The target was a MarR family DNA-binding transcriptional regulator from Micropruina.

Target sequence: MSIDENFHSPVRFAIMASLVSVDKAEFAFVRDAIEVSDSVLSKQATALEAVGYLQIIKGHVGRRPRTWFALTPQGRAAFAAHLEALRSLAEAAAHYAAGPS

Starting binder sequence: MKKRKKRERKRERKRLRKELRRILRIAFRDLRGFYKLRKEFTEGNGKDPKEFPKELARILTRMLAFFEEFMELFEKLFEA

Computed backbone of the complex, before any changes:
């Protein structure tokens, strides 16, 4: 069973789980939803961007700069595979615990 | 009126944030528990081999359910 180490951080896991449900979300929205500081969110998002799972999108609302996060197709696939691997592991563990029938 | 609808949405968002916070803290507890359990197993740390599959199944099943709920609540909050 292959477990992607990029998701070991609870904060990284929460970022991925947040963004999988939407096309993109603003920095402040994600920060508030997962209850982390600006610096913690920025560091963890940068780490996910470095491995190609997350895109940091710079833009503007009117003339004010804004930052959004979106999962890349690679990141979406990697997180979906990670969740499926965990689900399969849970099923296998439950089967083993119940004993062979 | 528009003020009444705005208040209703604000209360709904506040309720969703409170529930999201609750679910996230439980999910984080279980995620940390999973990684601790995996580390204990790979290091040969004194756990009963028959107990490991039971604990793993319980923690993962619960963790995944809480994260599924988190994803649903996050989407609702995002759209609220």
């Amino acid at each position: 069973m292959s477990i992607d180490e990029n998701f070991h951080s609870p904060v990284r896991f929460a970022i991925m789980a947040s963004l999988v449900s939407v096309d993109k979300a603003e920095f402040a929205f994600v920060r508030d939803a997962i209850e982390v500081s600006d610096s913690v969110l920025s560091k963890q998002a940068t780490a996910l961007e470095a491995v190609g799972y997350l895109q940091i999108i710079k833009g503007h609302v009117g003339r004010r700069p804004r930052t959004w996060f979106a999962l890349t197709p690679q990141g979406r696939a990697a997180f979906a595979a990670h969740l499926e691997a965990l689900r399969s592991l849970a099923e296998a563990a439950a089967h083993y615990a119940a004993g062979p029938s | 009126m528009k003020k009444r609808k705005k208040r209703e949405r604000k209360r709904e968002r506040k309720r969703l944030r409170k529930e999201l916070r609750r679910i996230l803290r439980i999910a984080f507890r279980d995620l940390r528990g999973f990684y601790k359990l995996r580390k204990e197993f790979t290091e040969g740390n004194g756990k009963d081999p028959k107990e490991f599959p039971k604990e793993l199944a319980r923690i993962l099943t619960r963790m995944l359910a809480f994260f599924e709920e988190f994803m649903e609540l996050f989407e609702k909050l995002f759209e609220a």

All structures and binding outcomes here were predicted, and none has experimental support.

## Mutant 1

P53E+L77Y was a predicted improvement on the starting design and became the reference. Binder Glu53 kept proline's contacts with target Ala93 and Tyr96 but lost Ala97. Binder Leu77 had rested against target Phe29; tyrosine did too, while also reaching Ala33 and hydrogen-bonding to the Phe29 backbone. Its ring and hydroxyl plausibly helped, although the two substitutions were not separated.

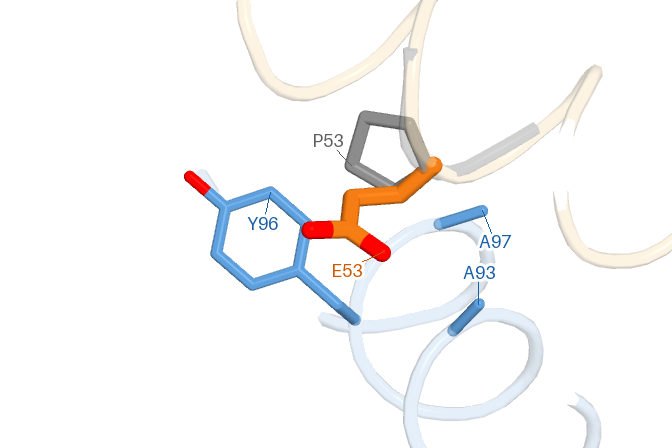
P53E near target Ala93, Tyr96 and Ala97, with the old side chain gray, the new one orange and target residues blue. Each close-up shows one of several predicted models, with close polar atoms joined by dashes; the text follows the consensus of the predictions, so the two can differ.

## Mutant 2

K54R seemed binding-neutral in the prediction and was not kept. Binder Lys54 had lain against target Ala97, which arginine only grazed. The charge was conserved, and this small contact apparently mattered little.

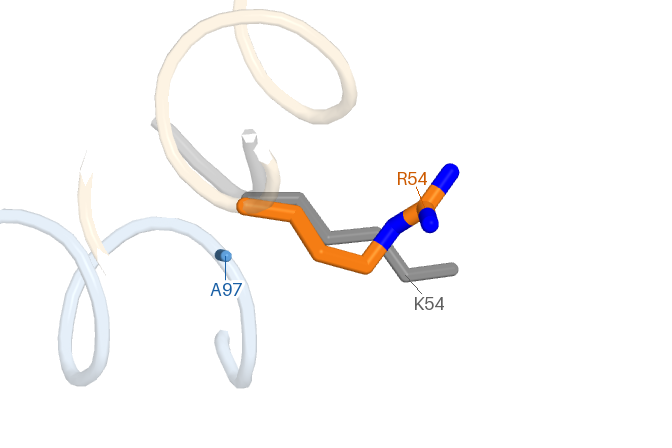
K54R beside target Ala97.

## Mutant 3

With E53A+Y77G, predicted binding deteriorated sharply, and the reference stood. Binder Ala53 retained target Ala93 and Tyr96 and added Ala97. Binder Gly77, however, lost the hydrogen bond and nearly all of tyrosine's packing against target Phe29 and Ala33. Glycine has no side chain and tends to destabilize helices, making it the likelier cause.

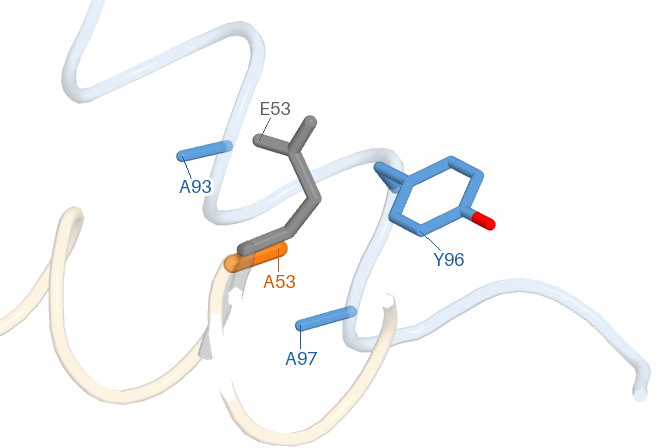
E53A with target Ala93, Tyr96 and Ala97.

## Mutant 4

Introducing R21K+F70L was predicted to lower binding greatly, and the pair was discarded. Binder Lys21 preserved the salt bridge to target Glu35 but lacked arginine's hydrogen bond to the Asp32 backbone. Binder Phe70 had covered target Ala17 and Ser18, whereas leucine scarcely reached Ala17. Either loss could have contributed.

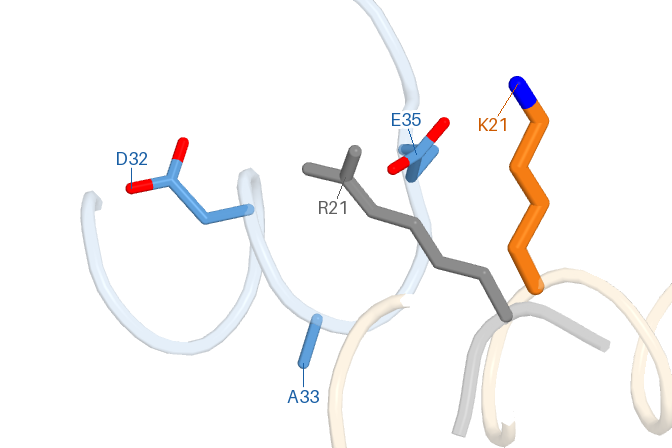
R21K near target Asp32, Ala33 and Glu35.

## Mutant 5

K50M+M71W was a large predicted regression from the reference, which was retained. Binder Lys50 had touched target Ala97 and hydrogen-bonded to Ser101 and the Gly99 backbone, while binder Met71 had fitted among target Ala17, Val20 and Leu83. The mutant could not be placed reliably, so its contacts were unknown. Methionine cannot reproduce lysine's side-chain hydrogen bonds, and tryptophan may have been too bulky.

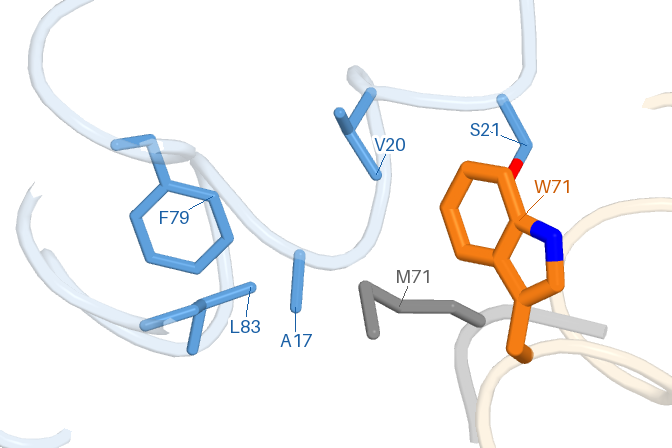
M71W laid onto the reference pose, among target Ala17, Val20, Ser21, Phe79 and Leu83.

## Mutant 6

F28M+F78H appeared to help modelled binding, giving a new reference. Binder Met28 kept phenylalanine's contact with target Pro10 but not Ala14. Binder His78, like Phe78, lay against target Val22, Ala25 and Phe29, and it exchanged packing against Lys24 for a hydrogen bond to that residue's backbone. Binder Tyr35 also gained a hydrogen bond to the target's His8 backbone. These polar contacts may have helped, but neither substitution could be credited alone.

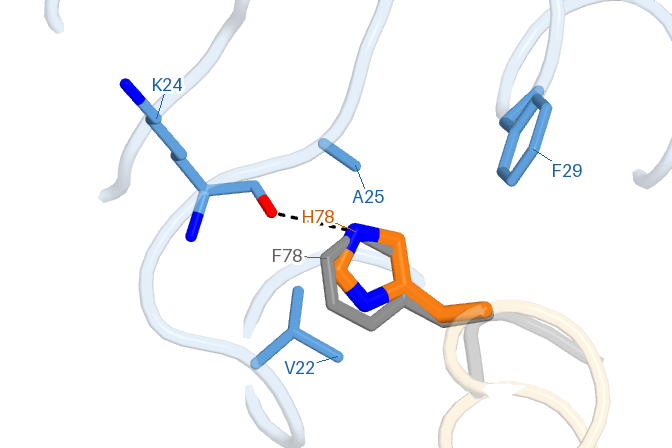
F78H beside target Val22, Lys24, Ala25 and Phe29.

## Mutant 7

With E68Q+F70N, computed binding fell far below the reference, and neither substitution was kept. Binder Glu68 had formed a salt bridge with target Arg87, and binder Phe70 had covered target Ala17 and Ser18. No dependable pose emerged for the mutant. Removing the charge, or exchanging a hydrophobic ring for a small amide, could have been responsible.

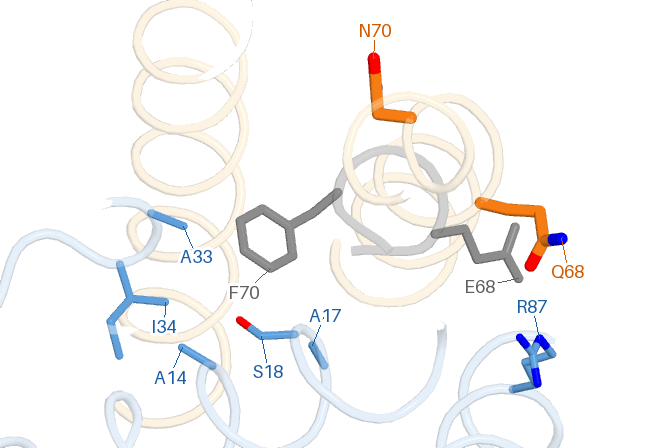
E68Q+F70N laid onto the reference pose, with target residues including Ala17, Ser18 and Arg87.

## Mutant 8

Introducing F70L alone was predicted to lower binding greatly, so the reference stayed. Binder Leu70 merely brushed target Phe13 and Ala17, losing the ring's packing against Ala17 and Ser18. This substitution could therefore have accounted for mutant 4. Hydrophobicity alone seemed insufficient, probably because such small target side chains left room that a broad ring filled better.

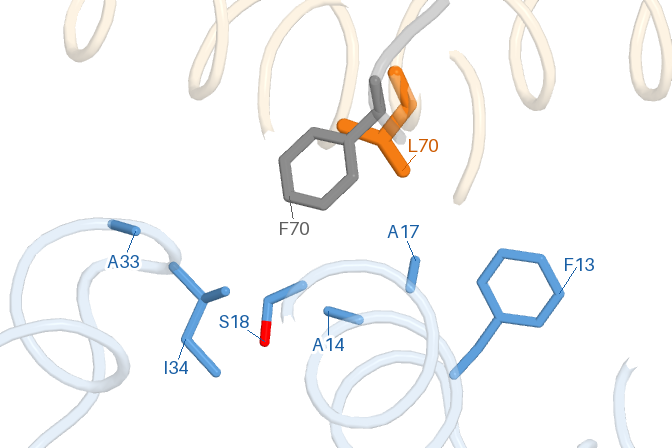
F70L among target Phe13, Ala14, Ala17, Ser18, Ala33 and Ile34.

## Mutant 9

F74V was a predicted improvement and became the reference. Binder Phe74 had contacted target Ser18, Val22, Ala25, Val30 and Ala33; valine met only Phe29. Binder Leu20 now reached target Phe29, and binder Arg21 settled against target Asp32 and Ala33, although the binder's Arg21 and Tyr77 lost their hydrogen bonds to the target backbone. A smaller side chain may have let its neighbors fit better, but the contacts did not clearly explain the gain.

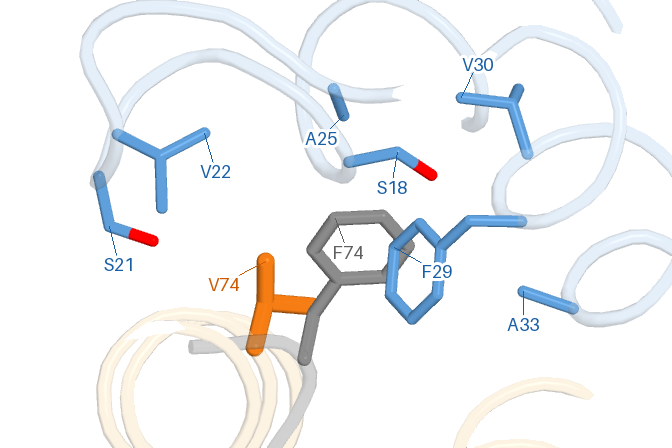
F74V with target residues including Ser18, Val22, Phe29 and Ala33.

## Mutant 10

R38L+E68Q seemed neutral for predicted binding and was not adopted. Binder Leu38 traded arginine's hydrogen bond to target His8 for packing against Met1. Binder Glu68 by now only grazed target Arg87, and glutamine made no lasting contact. This tolerance pointed to F70N as the likelier problem in mutant 7, although the reference had since changed.

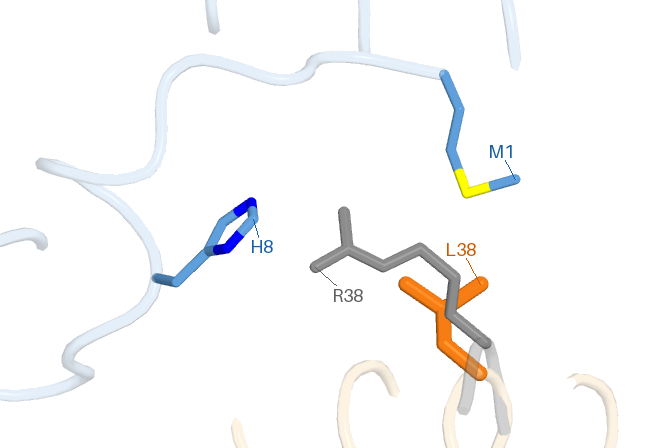
R38L near target Met1 and His8.

## Mutant 11

With L31R+K50E, modelled binding held steady, and the reference remained. Binder Arg31 kept leucine's contact with target Phe13, lost Pro10, and hydrogen-bonded to the Phe7 and His8 backbones. Binder Glu50 lost lysine's bond to target Gly99 and only skimmed Tyr96 and Ala97. Lysine thus seemed dispensable here, casting suspicion on the tryptophan in mutant 5.

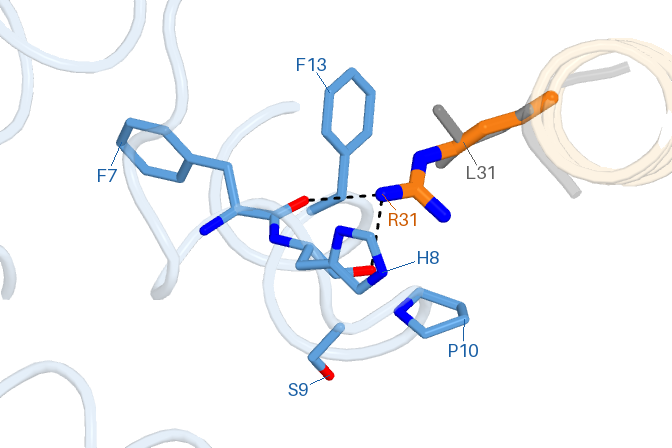
L31R beside target Phe7, His8, Pro10 and Phe13.

## Mutant 12

Introducing Y35N was predicted to leave binding intact, and the reference was unchanged. Binder Tyr35 had lain against target His8 and Pro10 and hydrogen-bonded to the Phe7 backbone. Asparagine gave up the packing and bonded to the target's His8 backbone instead, suggesting that a small polar group could serve here.

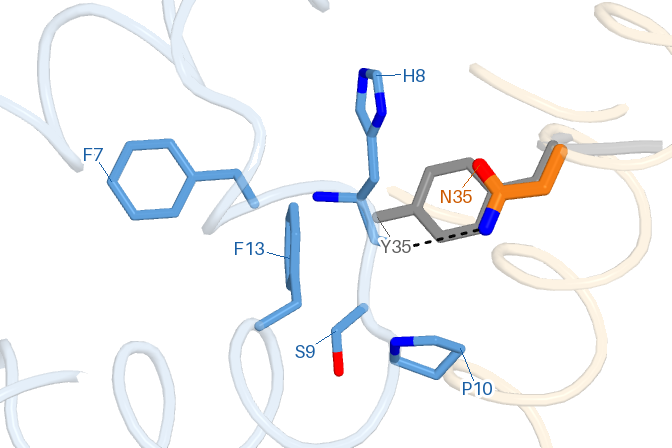
Y35N near target Phe7, His8 and Pro10.

## Mutant 13

R17L+F70L was a predicted regression and was set aside. Binder Arg17 had made no stable contact, whereas leucine reached target Phe29, Asp32 and Ala33. Binder Leu70 retained target Ala17 but lost the ring's contacts with Ser18 and Ala33. The added packing apparently did not fully compensate for losing phenylalanine.

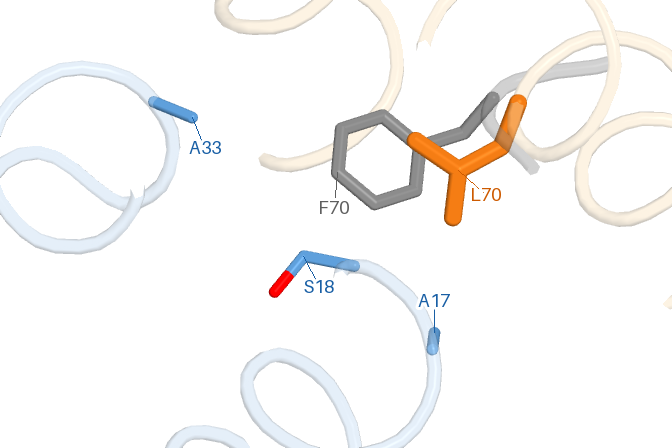
F70L with target Ala17, Ser18 and Ala33.

## Mutant 14

E53A alone appeared binding-neutral in the prediction and was not carried forward. Binder Ala53 contacted target Ala93 and Tyr96, as glutamate had, and also Ala97. The charge therefore seemed unnecessary, strengthening the inference that Y77G had caused the decline in mutant 3.

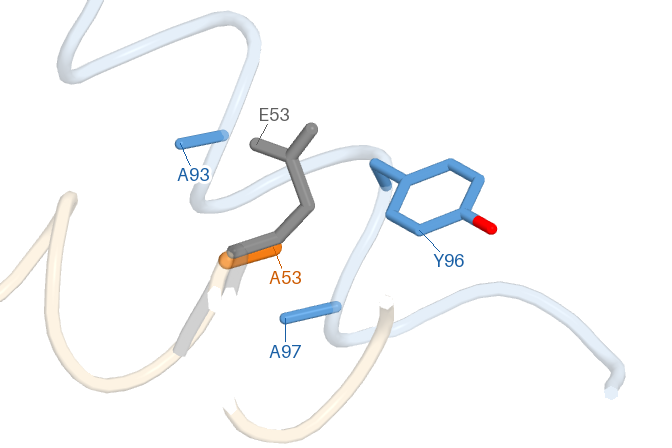
E53A beside target Ala93, Tyr96 and Ala97.

## Mutant 15

With L31R alone, computed binding stayed level with the reference, which was kept. Binder Arg31 again exchanged packing against target Pro10 for hydrogen bonds to the Phe7 and His8 backbones. Meanwhile, binder Arg21 lost its salt bridge to target Glu35, and binder Leu24 and Met28 lost contact with target Ala14. The gains and losses may have cancelled.

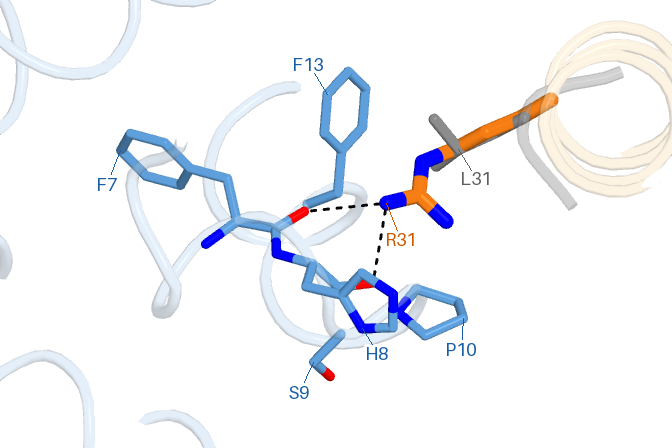
L31R with target Phe7, His8, Pro10 and Phe13.

## Mutant 16

Introducing R38M+E53A left predicted binding about the same, and neither substitution was retained. Binder Met38 lost arginine's hydrogen bond to target His8 and hardly reached Met1, while binder Ala53 again added target Ala97 to its contacts. As in mutant 10, the hydrogen bond appeared expendable.

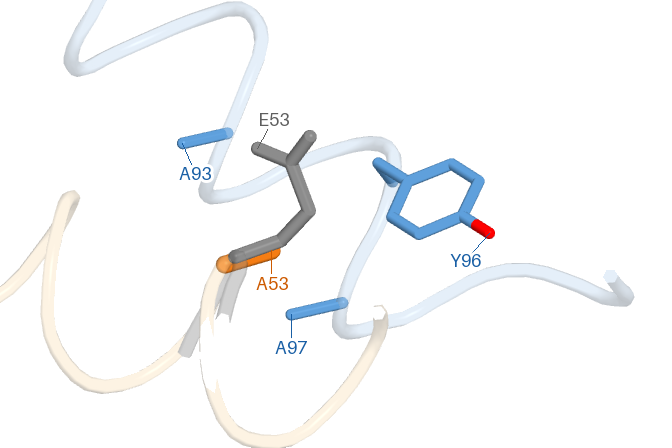
E53A near target Ala93, Tyr96 and Ala97.

## What the predictions favored

The best design was mutant 9, which carried F28M+P53E+F74V+L77Y+F78H. It had a confidently modelled interface and was predicted to bind far better than the starting design.

Final binder sequence: MKKRKKRERKRERKRLRKELRRILRIAMRDLRGFYKLRKEFTEGNGKDPKEFEKELARILTRMLAFFEEFMELVEKYHEA

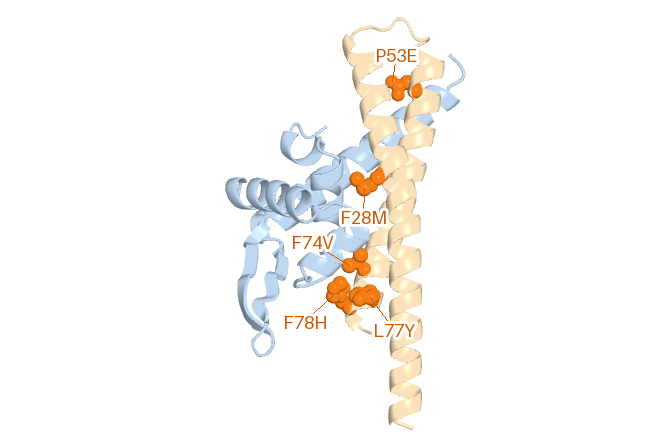
The final complex, with the target pale blue, the binder pale orange and side chains that differ from the start as orange spheres.

The predictions favored a largely hydrophobic face formed by two binder helices. On the first, Leu24, Met28 and Leu31 covered the target patch of Pro10, Phe13, Ala14 and Ile34, while binder Arg21 and Arg25 paired with target Glu35. On the second, Leu56, Ala57, Leu60 and Leu64 followed the target helix from Leu86 to Ala94, and binder Phe67, Phe70 and Met71 gathered around target Ala17. Many of these positions were never varied, so their importance rested on modelled contacts alone.

The clearest preferences in the binder were for phenylalanine at position 70 and for compact valine over phenylalanine at 74. Rings with polar groups, Tyr77 and His78, appeared to suit the area around target Phe29, though each arrived with another substitution and neither kept its hydrogen bond in the final model. Binder positions 31, 35, 38, 50, 53, 54 and 68 tolerated change, and extra hydrogen bonds from Arg31 brought no net gain. The predictions argued most directly against leucine at binder position 70 and, from paired substitutions only, against asparagine at 70, tryptophan at 71 and glycine at 77.